User: The target is NHP2-like protein 1: LPYPTTTTHTHAHRDVEQEVNPKAYPLADAQLSKTILDLVQQASNYKQLRKGANEATKTLNRGLAEFIVMAADAEPLEIILHLPLLCEDKNVPYVFVRSKQALGRACGVSRPVIATSVTIKEGSQLKPQIQSIQQAIERLLV
The starting antibody Fv is: VH: EVQLVESGGGLVQPGGSLRLSCAASGFTIKDHRMSWVRQAPGKGLEWVATIGGRYRRKYYLDSVKGRFTISRDSSKNTLYLQMNSLRAEDTAVYYCAPTSVEAFDYWGQGTLVTVSS VL: DIQMTQSPSSLSASVGDRVTITCKASQNVNYLFAWYQQKPGKAPKTLIYLNDKLQTGVPSRFSGSGSGTDFTLTISSLQPEDFATYFCLQLVFFEVTFGQGTKVEIK

This is the structural model for those sequences.
């Protein structure tokens, strides 16, 4: 299991997007983030994606969510913090990526997106990739 | 029938330890987010700790972090709170409950912990 | 941290009265808001969850409303069994924050 590593950057001025609220947990590393965002883009193309915190909430309540992706730089973060709670209650994997801009691009829109739901679709060609991502997220949530 | 029974409370000196138990029947505790909530005599409710259902993530009130440990034993369907380095302000009735956003309205009857010289 | 401020801290009312209790959160808690009832010597009991949904077995005279930071519990016609202390709470993350309570007493 990966351990979080505290890295001290004594002199670098980090821009606001690099400061991560501890409540944005679990946070995907760069490699996993790329894989997640690629799958989000494919889910959009296969019409297996809902965008926005309200739409994600609806899919969770209806039992339609495969996993939830959130942006750690949502401002304020509190507007999406009910999603981890719902995911735990519904046994749905969830993960944060760093950038709402990147998530928006993966969703195929020109604006930031702070939460998405990759949805269940019977016979989906994406099922192997979805299952792989679900397993990767579950290892982070241990 | 759903039932939660807390036990393990008692009188203890400051600096001492107690282990609280919450035995559940009628549902499987590993499937639910479970919490300990306490109430000092004559005071309001205060959340103490939570353990996640599926993922077993643990969360604590800042003032108990490092002193208290929430855990569960799925084979006994029992939730625990190990309390170390007890202080007078920890004196309270301790309740266990599922703390889901869905309605799940079962609380135990509570177990009294008194920390006094 | 999110603070929950209830008003009033106590009130006196007669059977049949309409009772309103308010709760203000220091930050937006969306709909992750609940109301609990507690009688002396008893564990708390959920009345309202997810802001406005009635728990099973709770009479329809109880209702919850509001959004964001301002929330209200209403008892439309107070009954003898409703004299109790009422708490609001929020579940923004895995942390729970309770209001200080509102005691509803017989006038």
């Amino acid at each position: 299991l990966p351990y979080p590593t505290t890295t001290t950057h004594t002199h670098a001025h980090r821009d606001v997007e690099q400061e991560v609220n501890p409540k944005a947990y679990p946070l995907a590393d760069a490699q996993l983030s790329k894989t997640i965002l690629d799958l989000v883009q494919q889910a959009s193309n296969y019409k297996q994606l809902r965008k926005g915190a309200n739409e994600a909430t609806k899919t969770l309540n209806r039992g339609l969510a495969e996993f939830i992706v959130m942006a750690a730089d949502a401002e304020p973060l509190e507007i999406i913090l009910h999603l981890p709670l719902l995911c735990e209650d519904k046994n749905v994997p969830y993960v944060f990526v760093r950038s709402k801009q990147a998530l928006g691009r993966a969703c195929g829109v020109s604006r930031p997106v702070i939460a998405t739901s990759v949805t269940i679709k019977e016979g989906s060609q994406l099922k192997p990739q979805i299952q792989s991502i679900q397993q990767a997220i579950e290892r982070l949530l241990v | 029938e759903v039932q939660l029974v807390e036990s393990g409370g008692g009188l203890v000196q400051p600096g001492g330890s107690l282990r609280l138990s919450c035995a559940a029947s009628g549902f499987t505790i590993k499937d639910h987010r479970m919490s300990w909530v306490r109430q000092a005599p004559g005071k309001g409710l205060e959340w103490v700790a939570t353990i996640g259902g599926r993922y077993r993530r643990k969360y604590y009130l800042d003032s108990v972090k490092g002193r208290f440990t929430i855990s569960r034993d799925s084979s006994k369907n029992t939730l625990y709170l190990q309390m170390n380095s007890l202080r007078a302000e920890d004196t309270a009735v301790y309740y266990c409950a599922p703390t889901s956003v869905e309605a799940f309205d079962y609380w135990g009857q509570g177990t009294l912990v008194t920390v006094s010289s | 941290d999110i603070q929950m401020t209830q008003s009033p801290s106590s009130l006196s009312a007669s059977v049949g009265d309409r009772v309103t209790i308010t709760c203000k959160a220091s930050q937006n808690v969306n709909y992750l808001f609940a109301w609990y009832q507690q009688k002396p010597g008893k564990a708390p009991k959920t009345l309202i969850y997810l802001n406005d949904k009635l728990q099973t077995g709770v009479p329809s005279r109880f209702s919850g409303s509001g959004s964001g930071t301002d929330f209200t519990l209403t008892i439309s016609s107070l009954q003898p069994e409703d004299f109790a202390t009422y708490f609001c709470l929020q579940l923004v993350f895995f942390e729970v924050t309770f209001g200080q309570g509102t005691k509803v007493e017989i006038k």
Where do they meet?

Reply: The site centres on a target helix with a hydrophobic stretch (Leu81, Pro84, Leu85) beside charged Glu88, Asp89 and Lys90, and extends to nearby loops and a second helix. Binder residues carry H: or L: for heavy or light chain, numbered sequentially along each; target residues have no prefix. All structures and outcomes here are computed, not measured.

User: In CDR-H2, H:Arg54 forms a salt bridge with Glu138 and a hydrogen bond to the Asn91 backbone. Judge H:R54Y: does predicted binding drop?

Reply: Yes, it drops. The mutant has no reliable pose, so the cause stays open, although tyrosine cannot keep the salt bridge.

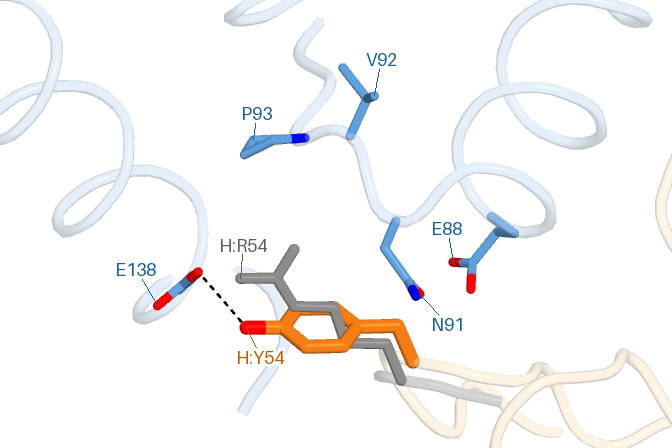
H:R54Y near Glu88, Asn91 and Glu138, with the old side chain gray, the new one orange and target residues blue. The close-ups each come from a single predicted structure, whose polar contacts are dashed; the text follows the consensus of the predictions, so the two can differ.

User: L:Phe93 in CDR-L3 rests against Lys23, Leu81 and Pro84. Is L:F93L predicted to bind better, worse or the same?

Reply: Worse. The complex cannot be placed with confidence. Leucine is hydrophobic too, but probably covers this patch less well than a broad ring.

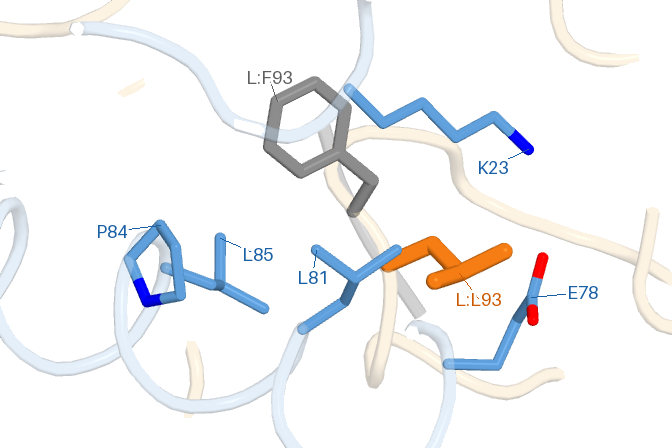
L:F93L with Lys23, Leu81 and Pro84.

User: H:Gly52 in CDR-H2 only grazes Glu88. Tell me what H:G52S does to predicted affinity.

Reply: It raises it, and this mutant becomes the baseline. Serine still only grazes Glu88. H:Val101 now leans on Asp89, while H:Arg54 loses its backbone bond and packing at Asn91. These contacts hardly explain the gain; serine may restrain a flexible loop.

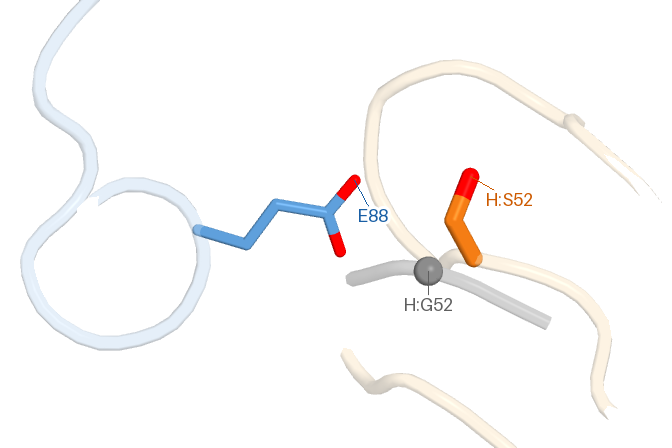
H:G52S beside Glu88.

User: H:Arg57 in CDR-H2 lies against Tyr25, and L:Phe93 covers Lys23, Leu81 and Pro84. True or false: H:R57I with L:F93V would favor predicted binding over the baseline.

Reply: False; it would strongly disfavor it. No dependable pose emerges. The substitutions cannot be separated, but shrinking L:Phe93 is a plausible cause, given the leucine result.

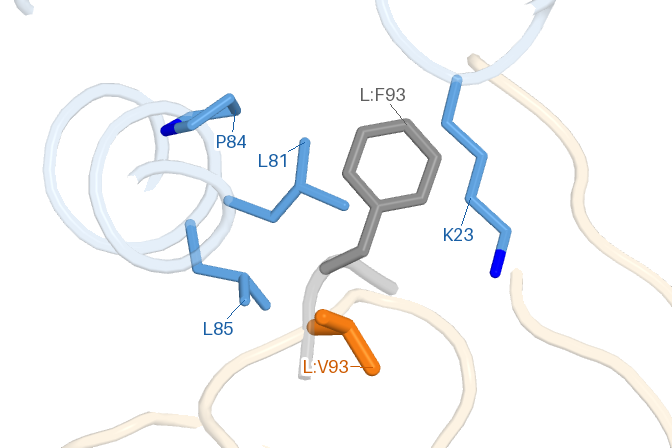
L:F93V with Lys23, Leu81, Pro84 and Leu85.

User: H:Val101 in CDR-H3 nestles against Leu85, Leu86 and Asp89, and its backbone hydrogen-bonds to Asp89. How should H:V101N rank in predicted binding?

Reply: Below the baseline. Asparagine makes no lasting target contact, though H:Tyr55 picks up Glu138. A polar amide is probably a poor partner for the leucines.

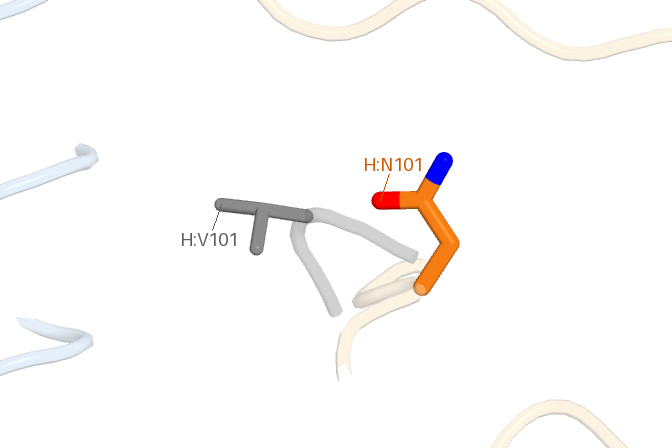
H:V101N, with the old binder laid onto the new pose and no target residue close enough to draw.

User: L:Asn30 in CDR-L1 touches His82 and hydrogen-bonds to it. Could L:N30L give a tighter predicted hold?

Reply: No, a looser one. Leucine still touches His82 but cannot form the hydrogen bond. H:Arg54 regains packing at Asn91, but L:Glu95 loses its salt bridge to Lys23. The missing polar links may account for the decline.

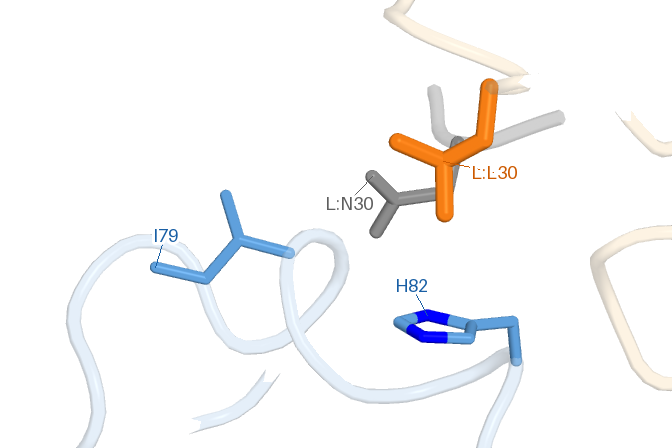
L:N30L near Ile79 and His82.

User: H:Arg54 now bonds to Asn91 and pairs with Glu138, while L:Phe94 in CDR-L3 lies over Pro84, Leu85 and Glu88. Judge H:R54S with L:F94Q: does predicted binding drop?

Reply: Yes, it drops. Serine bonds to Asn91, and glutamine bonds to the Lys23 backbone instead of covering the helix. Neighbouring CDR-H2 residues gain some packing, but the salt bridges to Glu138 and Lys23 go. Losing the ring's cover may matter, though neither substitution is tested alone.

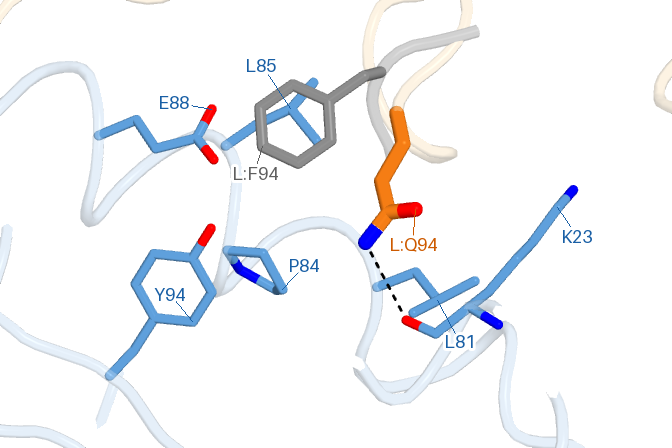
L:F94Q with Lys23, Pro84, Leu85 and Glu88.

User: H:Tyr55 in CDR-H2 sits against Tyr94 and Leu141. Is H:Y55E predicted to bind better, worse or the same as the baseline?

Reply: Worse. Its placement is uncertain. Glutamate likely suits this largely hydrophobic spot poorly, and brings negative charge near Glu88 and Glu138.

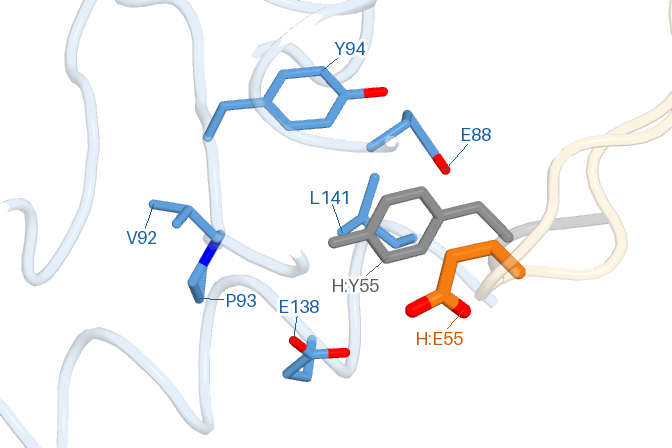
H:Y55E with Glu88, Tyr94, Glu138 and Leu141.

User: L:Leu32 in CDR-L1 contacts His82. Tell me what L:L32D does to predicted affinity.

Reply: It lowers it sharply, leaving no trustworthy pose. A carboxylate near Leu85 and Asp89 could be both costly to bury and repelled by the target.

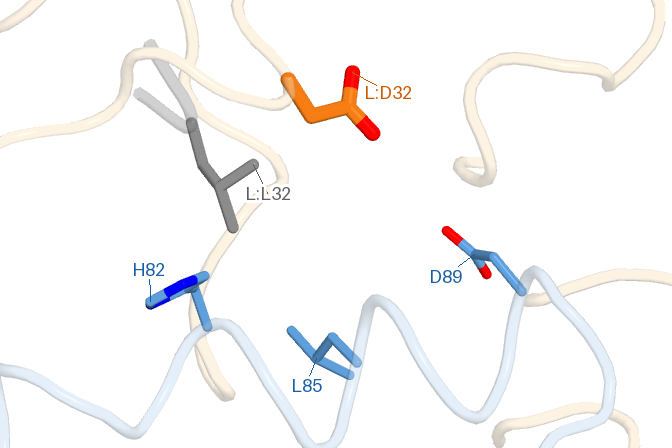
L:L32D near His82, Leu85 and Asp89.

User: H:Tyr55 contacts Tyr94 and Leu141, and L:Glu95 in CDR-L3 pairs with Lys23. True or false: H:Y55M with L:E95Y would favor predicted binding.

Reply: False; it would disfavor it by a wide margin. The model settles on no clear arrangement. The pair removes both an aromatic ring and a salt bridge, and either or both could be responsible.

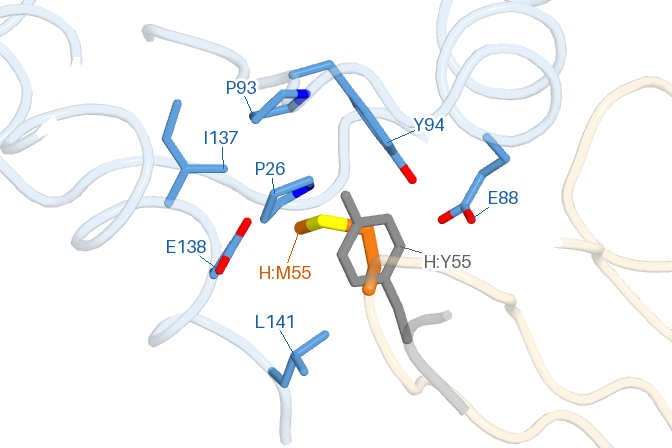
H:Y55M with Pro26, Tyr94, Ile137 and Leu141.

User: H:Gly53 in CDR-H2 just brushes Glu88. How should H:G53K rank in predicted binding?

Reply: Above the baseline, which it replaces. Lysine lies along Glu88 and hydrogen-bonds to it through its own backbone. L:Val29 also reaches Glu78, while H:Arg54 loses its bond to Asn91. The added contact probably helps, and positive charge may suit this acidic stretch, although no salt bridge to the lysine appears.

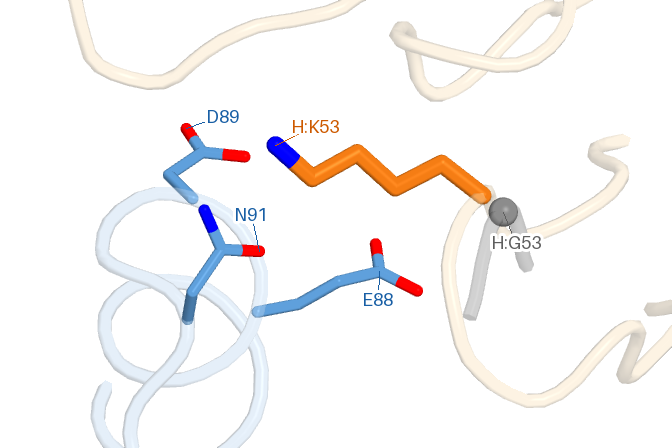
H:G53K with Glu88, Asp89 and Asn91.

User: H:Lys53 now holds Glu88, while L:Tyr31 in CDR-L1 has no consistent target contact. Could H:K53Y with L:Y31S tighten the predicted hold?

Reply: No, it loosens. Tyrosine keeps the Glu88 contacts and adds a bond to that residue's backbone, and serine makes no stable contact. H:Arg54 gains bonds to Glu88 and Asn91, while L:Leu32 leaves His82. The contacts do not readily explain the decline; lysine's lost charge is one possibility, but either substitution could be the cause.

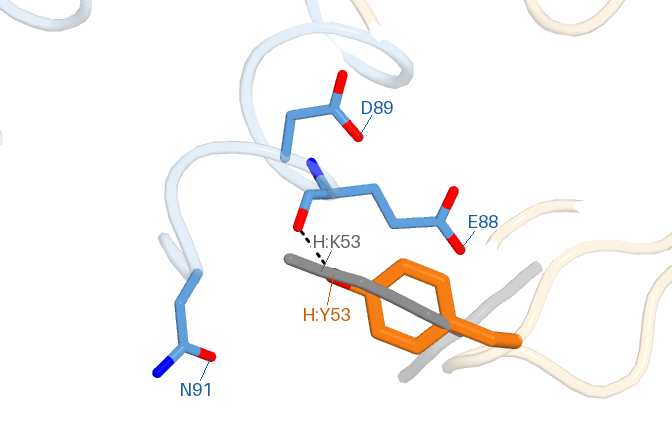
H:K53Y with Glu88, Asp89 and Asn91.

User: H:Arg54 retains its salt bridge to Glu138, and H:Arg57 lies against Tyr25. Judge H:R54F with H:R57A: does predicted binding drop?

Reply: No, it climbs, making this the baseline. Phenylalanine settles against Glu88, Asn91, Val92, Pro93 and Tyr94, with a backbone bond to Glu88. Alanine still touches Tyr25. H:Tyr55 adds Pro26, Ile137 and a bond to the Tyr94 backbone, while CDR-L1 loses packing at Glu78 and His82.

Broader packing plausibly outweighs the lost salt bridge, but neither substitution can take the credit alone. The earlier tyrosine at H:54 had an extra hydroxyl and different neighbours at H:52, H:53 and H:57, so a ring alone may not suffice.

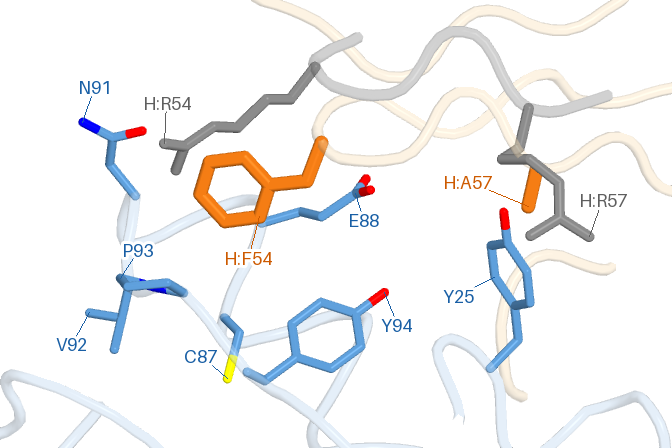
H:R54F and H:R57A with Tyr25, Glu88, Asn91, Pro93 and Tyr94.

User: H:Ser100 in CDR-H3 hydrogen-bonds to Asp89, and L:Leu91 in CDR-L3 rests on Leu85. Is H:S100T with L:L91T predicted to bind better, worse or the same?

Reply: About the same, so the baseline stays. The threonines only skim Asp89 and Leu85, respectively, which suggests the original contacts contribute modestly.

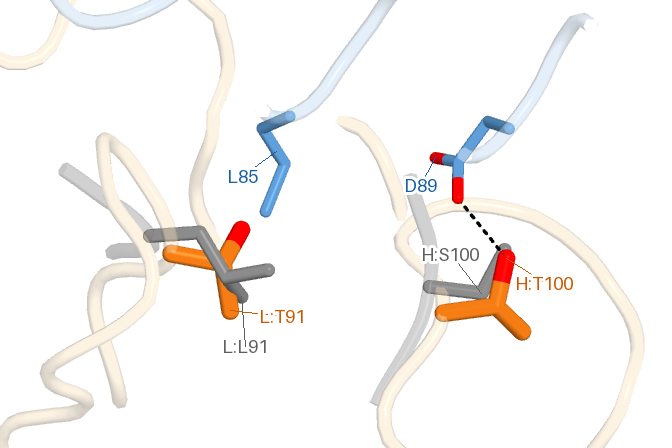
H:S100T and L:L91T with Leu85 and Asp89.

User: Which design comes out best overall?

Reply: The one carrying H:G52S, H:G53K, H:R54F and H:R57A, all in CDR-H2. It is predicted to bind far better than the start, with moderate confidence in the modelled interface.
Its sequence is: VH: EVQLVESGGGLVQPGGSLRLSCAASGFTIKDHRMSWVRQAPGKGLEWVATISKFYRAKYYLDSVKGRFTISRDSSKNTLYLQMNSLRAEDTAVYYCAPTSVEAFDYWGQGTLVTVSS VL: DIQMTQSPSSLSASVGDRVTITCKASQNVNYLFAWYQQKPGKAPKTLIYLNDKLQTGVPSRFSGSGSGTDFTLTISSLQPEDFATYFCLQLVFFEVTFGQGTKVEIK

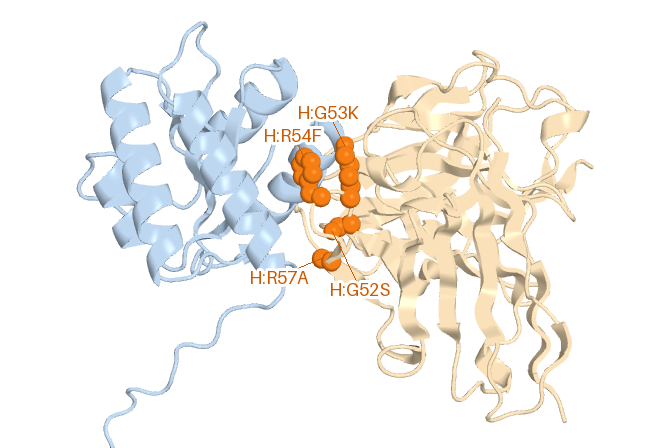
The final complex, with the target pale blue, the binder pale orange and side chains that differ from the start as orange spheres.

User: What does this target want from a binder?

Reply: The predictions favor hydrophobic cover over the target's Leu81, Pro84 and Leu85, supplied by aromatic L:Phe93 and L:Phe94 and compact H:Val101. They also favor a second patch of rings, with H:Phe54 across Asn91 to Tyr94 and H:Tyr55 against Pro26, Tyr94, Ile137 and Leu141. That arrangement comes with serine at H:52, lysine at H:53 beside Glu88 and a small alanine at H:57.

Complementary charges border these patches in the model. H:Arg33, never varied, pairs with Glu88 and Asp89; H:Glu102, also untested, pairs with Lys90; and L:Glu95 pairs with Lys23.

The predictions argue against acidic side chains at H:55 or L:32, a smaller aliphatic one at L:93, a polar amide at H:101, and replacing L:Asn30 with leucine. The case for keeping L:Phe94 and L:Glu95 is less certain, since each changes only alongside another substitution.